# Fitting a minibinder to a MobA-like domain

How does a small protein cover greasy side chains while leaving no nearby backbone group or charge without a partner? That is the problem posed by this site on a MobA-like NTP transferase domain-containing protein from an unclassified Pantoea. All structures and changes in binding here are computed, and none has been checked by experiment.

Target: MKIAIVMMAAGFSRRFHQQSGEHKLLAQLNGKPLLQHTLQQATASGLDLFVVTRPDQTAIRALIAPATAVLCDSHGLGDSIAAGVAASSGYDGWLIALGDMPFITTDSYQAVSAALADAAD

Starting binder, 74 residues: MRWRFLFIEVDDEGNILYRKEVIVESEDLKEEIEEQVEEFLKELKKSEEFEDIDEGDEYNLLLAIAKEPDEDEQ

The binder's third strand pairs with the target's backbone at D92, W94 and I96, flanked by the binder's first strand and helix. Mutations and numbered positions always belong to the binder. Each mutant is compared with the parent, the best design so far.

## The paired strand and its neighbours

A mutant has R to K at position 4, L to N at 61 and L to I at 62. In the parent, R4 touches target A119, L61 grazes target I96, M101 and I104, and L62 rests on target A97, Y109 and V112. Is it predicted to bind worse?

Result: No, about equally, so the parent stays. In a shifted pose, K4 hydrogen-bonds to the target's A119 backbone, N61 remains peripheral, and I62 meets target L95, I104, Y109 and V112. The hydrophobic packing seems rearranged to no net gain.

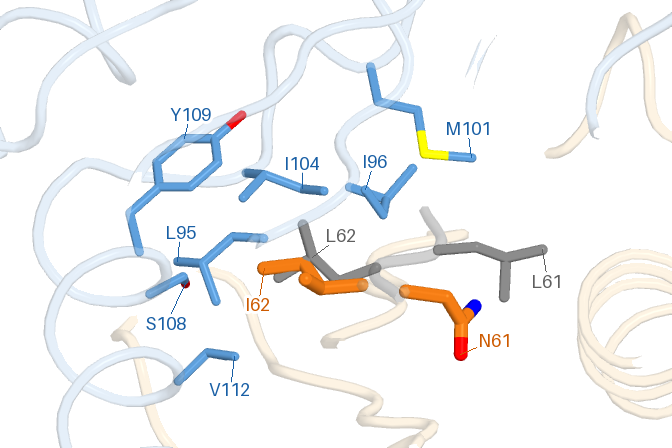
L to I at 62 and L to N at 61 near target L95, M101, I104 and V112, with old side chains gray, new ones orange and target residues blue. These views use one predicted model apiece and draw its polar contacts as dashes; the text follows the consensus of the predictions, so the two can differ.

Take L to K at position 29, a helix residue against target W94, with L to E at the peripheral position 61. Is this mutant a worse predicted binder than the parent?

Result: No, it is equivalent, and is set aside. The pose shifts, K29 leaves the target and E61 only brushes target I104. A new salt bridge from binder K30 to target D79 may offset the lost packing.

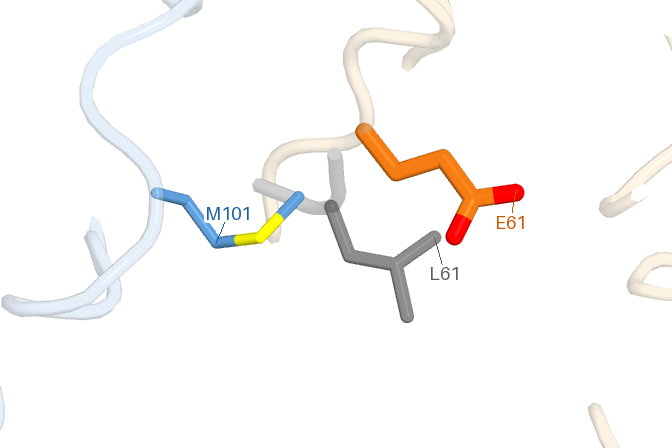
L to E at 61 beside target M101.

Consider K to Y at position 30, against target A82, and L to Y at 63, which packs and pairs with target I96. Could you say whether the model finds this favourable?

Result: No, unfavourable, so the parent stays. Both tyrosines keep those contacts and Y63 adds target I81, but binder I33 loses target A82 and V85. The rings may nudge the helix aside.

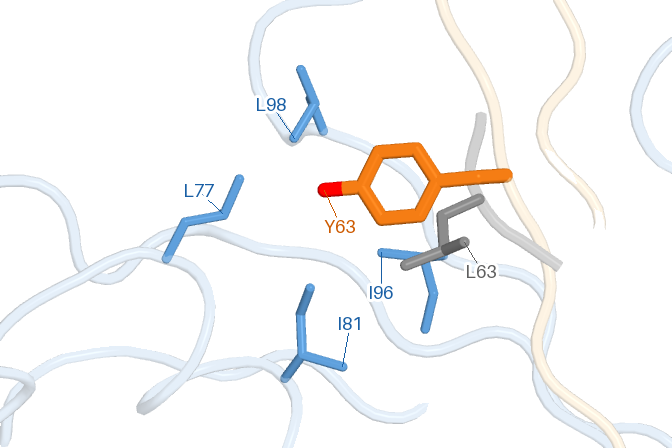
L to Y at 63 among target L77, I81, I96 and L98.

Would L to N at the peripheral position 61, with A to K at 66, which touches target M1 and L116, be expected to help or hurt?

Result: Help, and this becomes the parent. The pose shifts, and K66 keeps its packing while hydrogen-bonding to the backbone of target L116, A117 and A119. Binder R2 and R4 gain salt bridges to target D121. Lysine suits the exposed carbonyls at a helix end and is the likelier cause, though it is never tested alone.

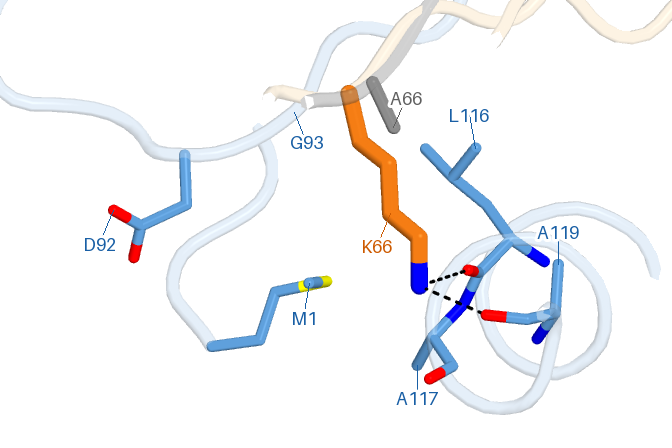
A to K at 66 near target M1, L116, A117 and A119.

E to I at position 34 replaces an acid lying on target G78, near target D79. L to I at 62 replaces a leucine on target A97, I104, Y109 and V112. True or false: predicted binding changes very little.

Result: True, and neither is kept. I34 still touches target G78, and I62 trades target A97 for L95. Removing the like charge brings no evident gain, perhaps because water already screens it.

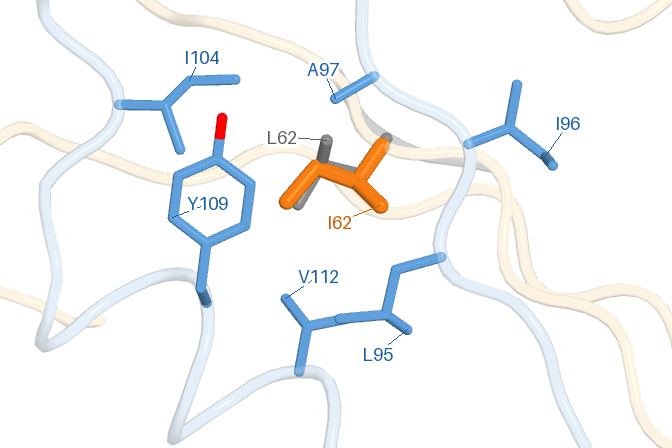
L to I at 62 among target L95, A97, I104, Y109 and V112.

## The flanks and the long loop

A mutant carries L to M at position 41 in the helix and F to M at 50 in the loop, both of which touch target L77. Is it expected to bind worse?

Result: No, about equally, and the parent stands. M41 keeps the contact while M50 loses it, suggesting that the ring at 50 contributes little.

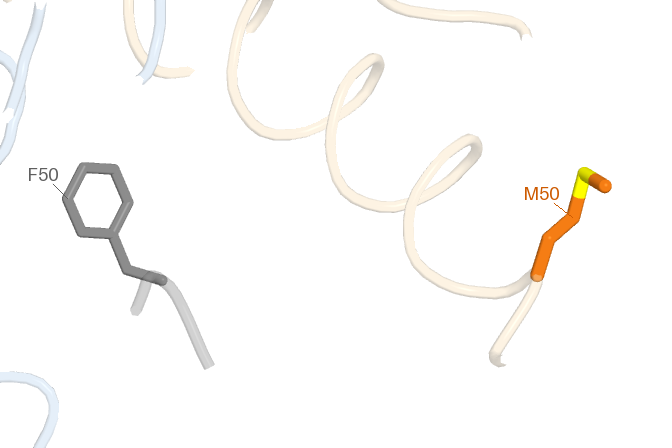
F to M at 50, with the old binder overlaid on the new pose and no target residue near enough to draw.

Take I to E at position 8, packed on target V112, and L to I at 29, now only skimming target V85. Is the mutant worse than the parent in predicted binding?

Result: Yes, far worse, and it is dropped. I29 has no lasting contact, E8 hardly reaches target V112, and binder L6 and V10 lose target L116 and S108. A carboxylate on this hydrophobic face probably loosens the first strand.

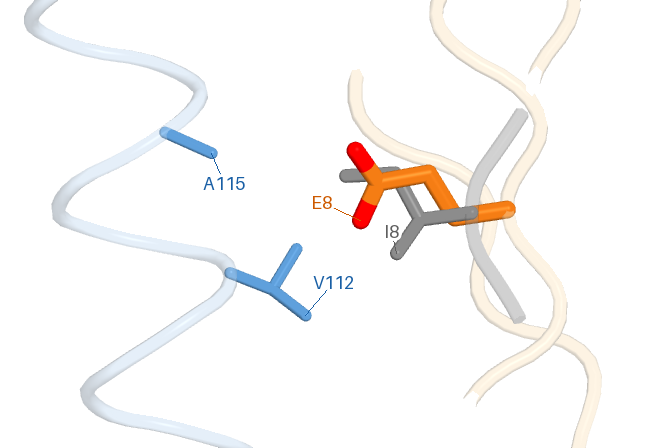
I to E at 8 beside target V112 and A115.

Consider E to P at position 55 and G to N at 56, loop residues with no stable hold on the target. Is this a favourable change in the model?

Result: Neutral, so it is not kept. P55 meets target L34, and N56 brushes target L29 and F103. Such rim contacts appear to add little.

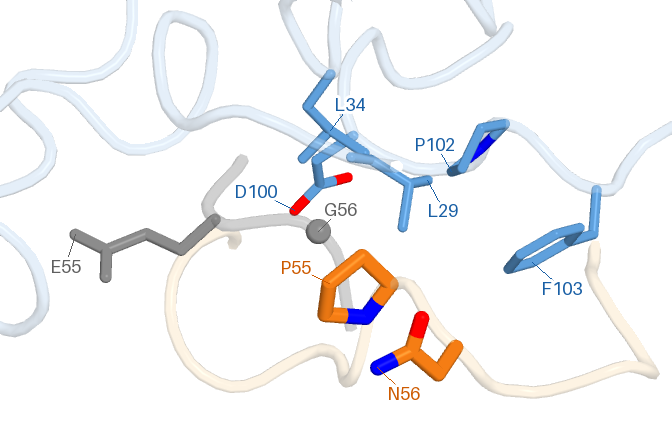
E to P at 55 and G to N at 56 near target L29, L34 and F103, with the old binder overlaid on the new pose.

Would D to K at position 52, salt-bridged to target R15, plus E to P at the unengaged position 55, help or hurt the predicted interaction?

Result: Neither, really, and the parent stays. K52 loses the bridge, while P55 leans on target K24. An exposed ion pair may be worth little here.

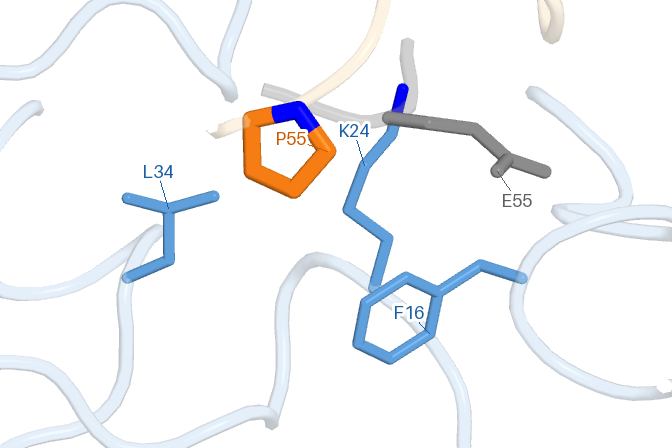
E to P at 55 near target F16, K24 and L34, with the old binder overlaid on the new pose.

## The ends and middle of the strands

N to R at position 60 replaces a loop residue that grazes target M101 and I104. It comes with L to I at 62, on the patch around target V112. True or false: computed binding changes very little.

Result: False; it improves, and both mutations carry forward. R60 lies along target F103 and I104 and hydrogen-bonds to the F103 backbone, while I62 again reaches target L95. Since I62 appeared in neutral mutants, arginine's longer reach is the likelier explanation, though the two may cooperate.

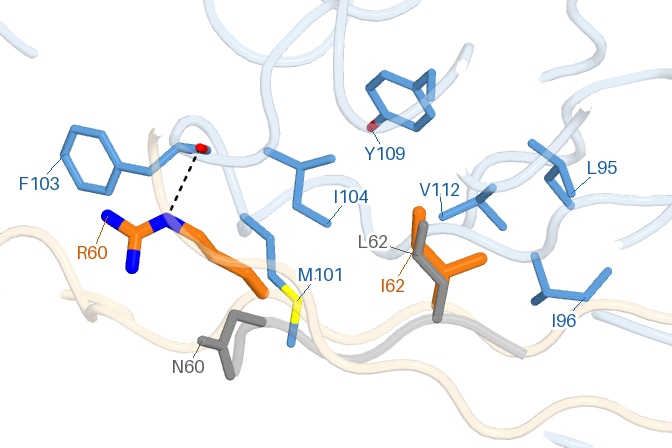
L to I at 62 and N to R at 60 near target L95, F103, I104 and V112.

A mutant combines R to K at position 4 with D to K at 52. Binder R4 touches target A119 and A120 and pairs with D121, while binder D52 now has no steady partner. Is it predicted to bind worse?

Result: Yes, much worse, and it is discarded. K52 stays unengaged. K4 bonds to the target's A119 backbone, but both it and binder R2 lack the bridge to target D121. That loss is the probable cost: K4 was tolerated earlier, when the parent had no such bridges.

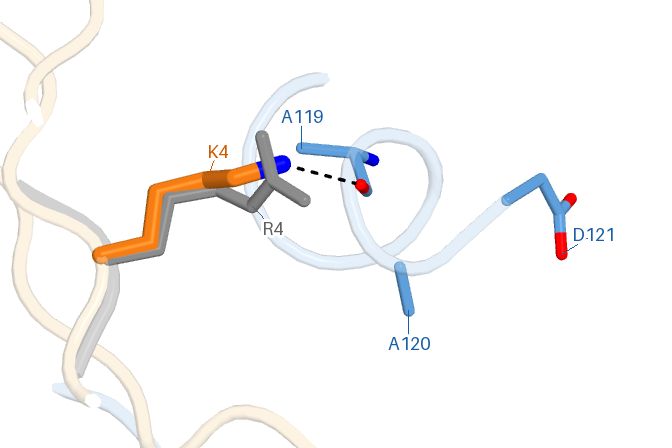
R to K at 4 beside target A119, A120 and D121.

Take L to Y at position 44, on target M101, and I to V at 62, on target L95, I104, Y109 and V112. Is this a worse predicted binder than the parent?

Result: Yes, it is worse, so the parent stays. Y44 keeps its contact, but V62 loses target L95 and Y109, and binder K67 unpairs from target D92. Valine may be too short to fill this hollow.

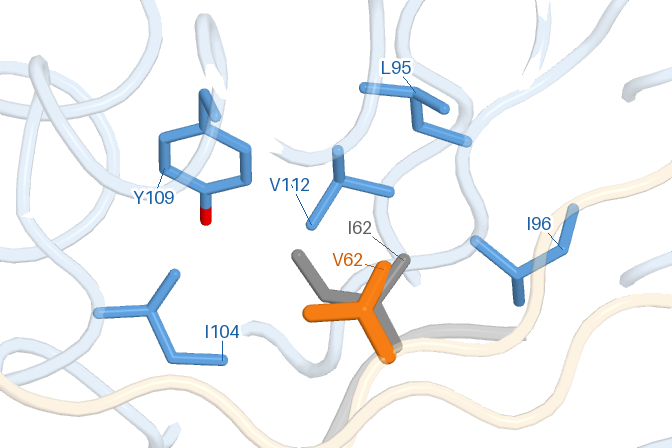
I to V at 62 among target L95, I104, Y109 and V112.

Consider I to V at position 8, on target V112, and E to D at 34, on target G78. Could you say whether this is predicted to be favourable?

Result: Neutral, and neither is kept. V8 holds its contact, while D34 only skims target G78 and D79. Position 8 apparently tolerates a smaller side chain that remains hydrophobic.

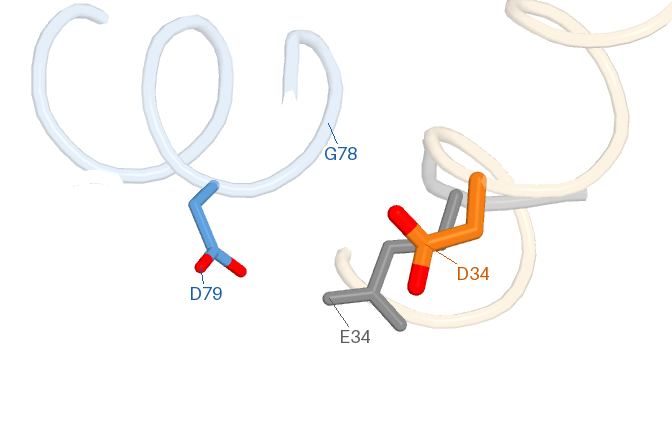
E to D at 34 beside target G78 and D79.

A mutant has R to Y at position 4, partner of target D121, E to D at the unengaged 49, and L to M at 63, against target I96. Would this help or hurt modelled binding?

Result: Hurt, so it is dropped. D49 stays free and M63 keeps leucine's contacts. Y4 touches only target A119, and the bridges to target D121 vanish again, a plausible cause of the decline.

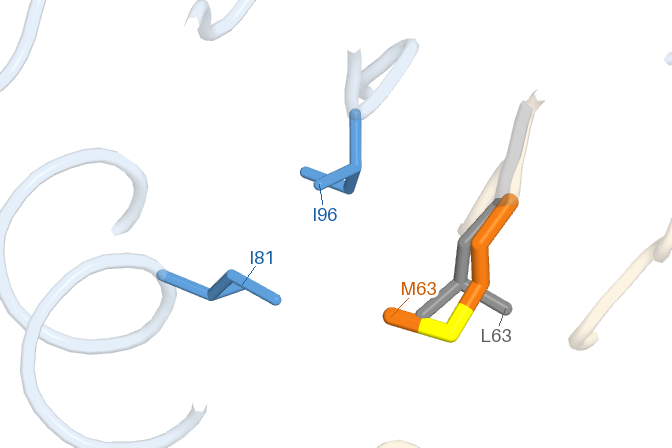
L to M at 63 beside target I81 and I96.

## The helix and its surroundings

V to A at position 37 shortens a helix residue on target L77 and G78. With it come E to I at 43 and E to D at 73, both without steady target contacts. True or false: predicted binding changes very little.

Result: False; it improves, and this is the new parent. A37 touches only target L77, and the other two remain unengaged. The contacts do not explain the gain, and no single mutation can claim it.

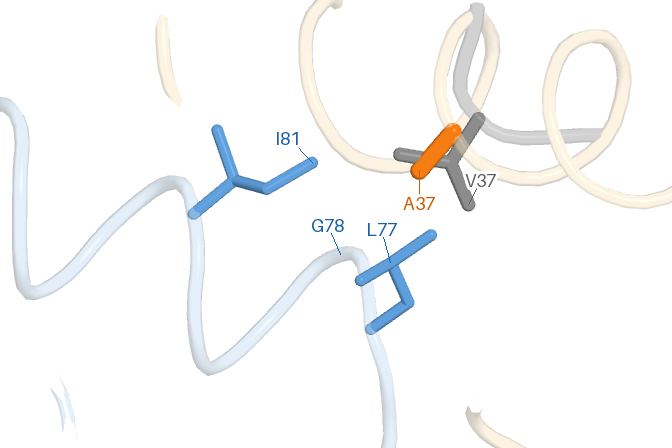
V to A at 37 near target L77, G78 and I81.

A mutant has E to I at position 34, on target G78 near D79, and Y to V at 59, on target M101. Is it expected to bind worse?

Result: No, about equally, and the parent stands. Both new residues keep the packing. Once more, the nearby like charge seems to cost little.

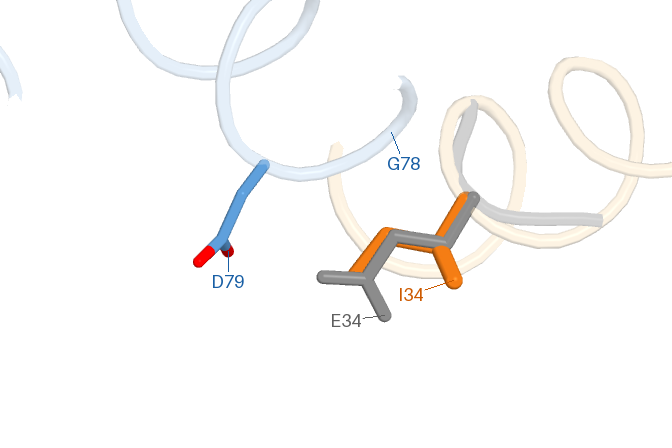
E to I at 34 beside target G78 and D79.

Take F to A at position 50, E to A at 51 and R to L at 60. Binder F50 touches target A10, G11 and L77, binder E51 lies along target F12 to R14 with bonds to the backbone, and binder R60 bonds to target F103. Is predicted binding worse than the parent's?

Result: No, it is equivalent, and the parent stays. Both alanines let go, while L60 packs on target F103 and I104 without the hydrogen bond. Packing may be what matters at 60, although new contacts elsewhere could mask losses.

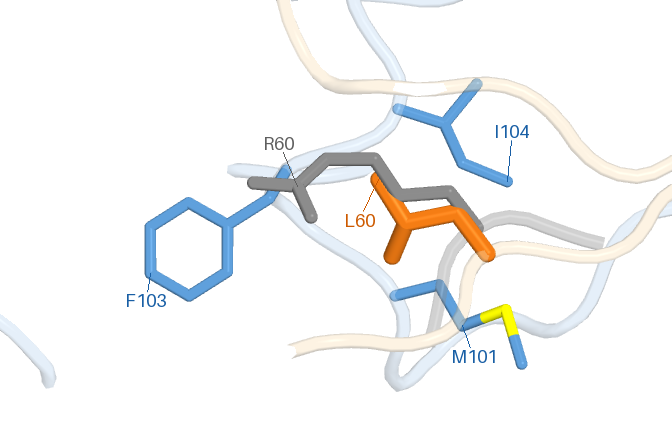
R to L at 60 near target M101, F103 and I104.

Consider L to W at position 63, on target I96, and I to F at 65, on target W94 and I96. Does the model find this favourable?

Result: No, strongly unfavourable, and it is dropped. Backbone pairing survives and the rings reach target I81 and V85, yet binder W3, I33 and L44 lose target W94, A82 and M101, respectively. The added bulk probably displaces its neighbours.

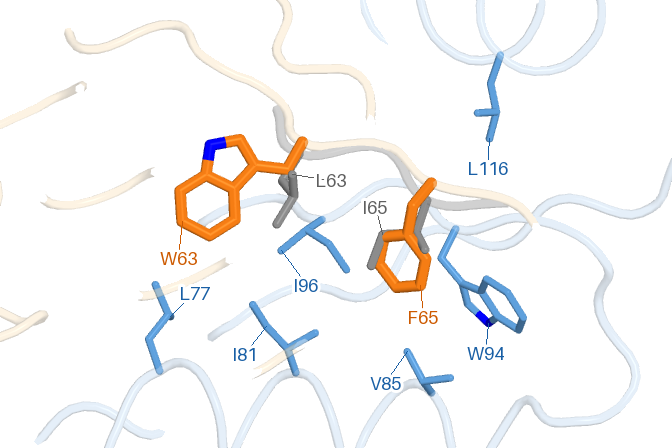
I to F at 65 and L to W at 63 among target I81, V85, W94 and I96.

## What the target wants

The best design carries A37, I43, R60, N61, I62, K66 and D73. It is predicted to bind far better than the start, with a confidently modelled interface.

Final binder: MRWRFLFIEVDDEGNILYRKEVIVESEDLKEEIEEQAEEFLKILKKSEEFEDIDEGDEYRNILAIKKEPDEDDQ

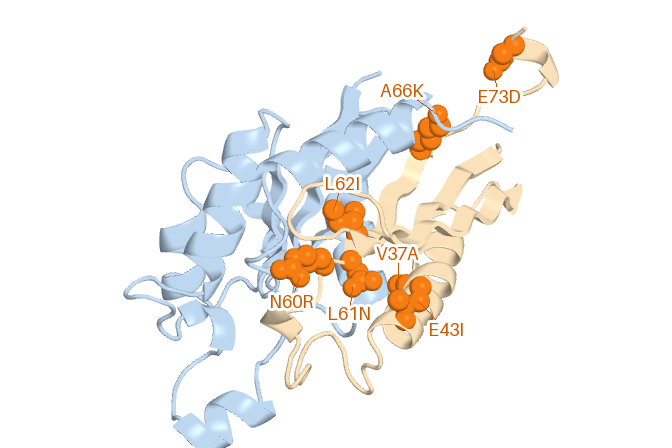
The final complex, with the target pale blue, the binder pale orange and side chains changed from the start as orange spheres.

The predictions favor a strand paired through positions 63, 65 and 67 with target I96, W94 and D92. They favor leucine at 63, isoleucine at 65, isoleucine or leucine at 62, and an aliphatic residue at 8 against target V112. Around this core, they favor lysine at 66 for the target's helix end, arginines at 2 and 4 for target D121, and arginine or leucine at 60 to cover target F103 and I104. The helix rests on target L77 to V85, with alanine at 37 in the best design. Positions 34 and 50 to 56 appear forgiving.

The changes to avoid, each inferred from combined mutations, are aromatic rings at 63 and 65, an acid at 8, valine at 62, and replacing R4 once it pairs with target D121.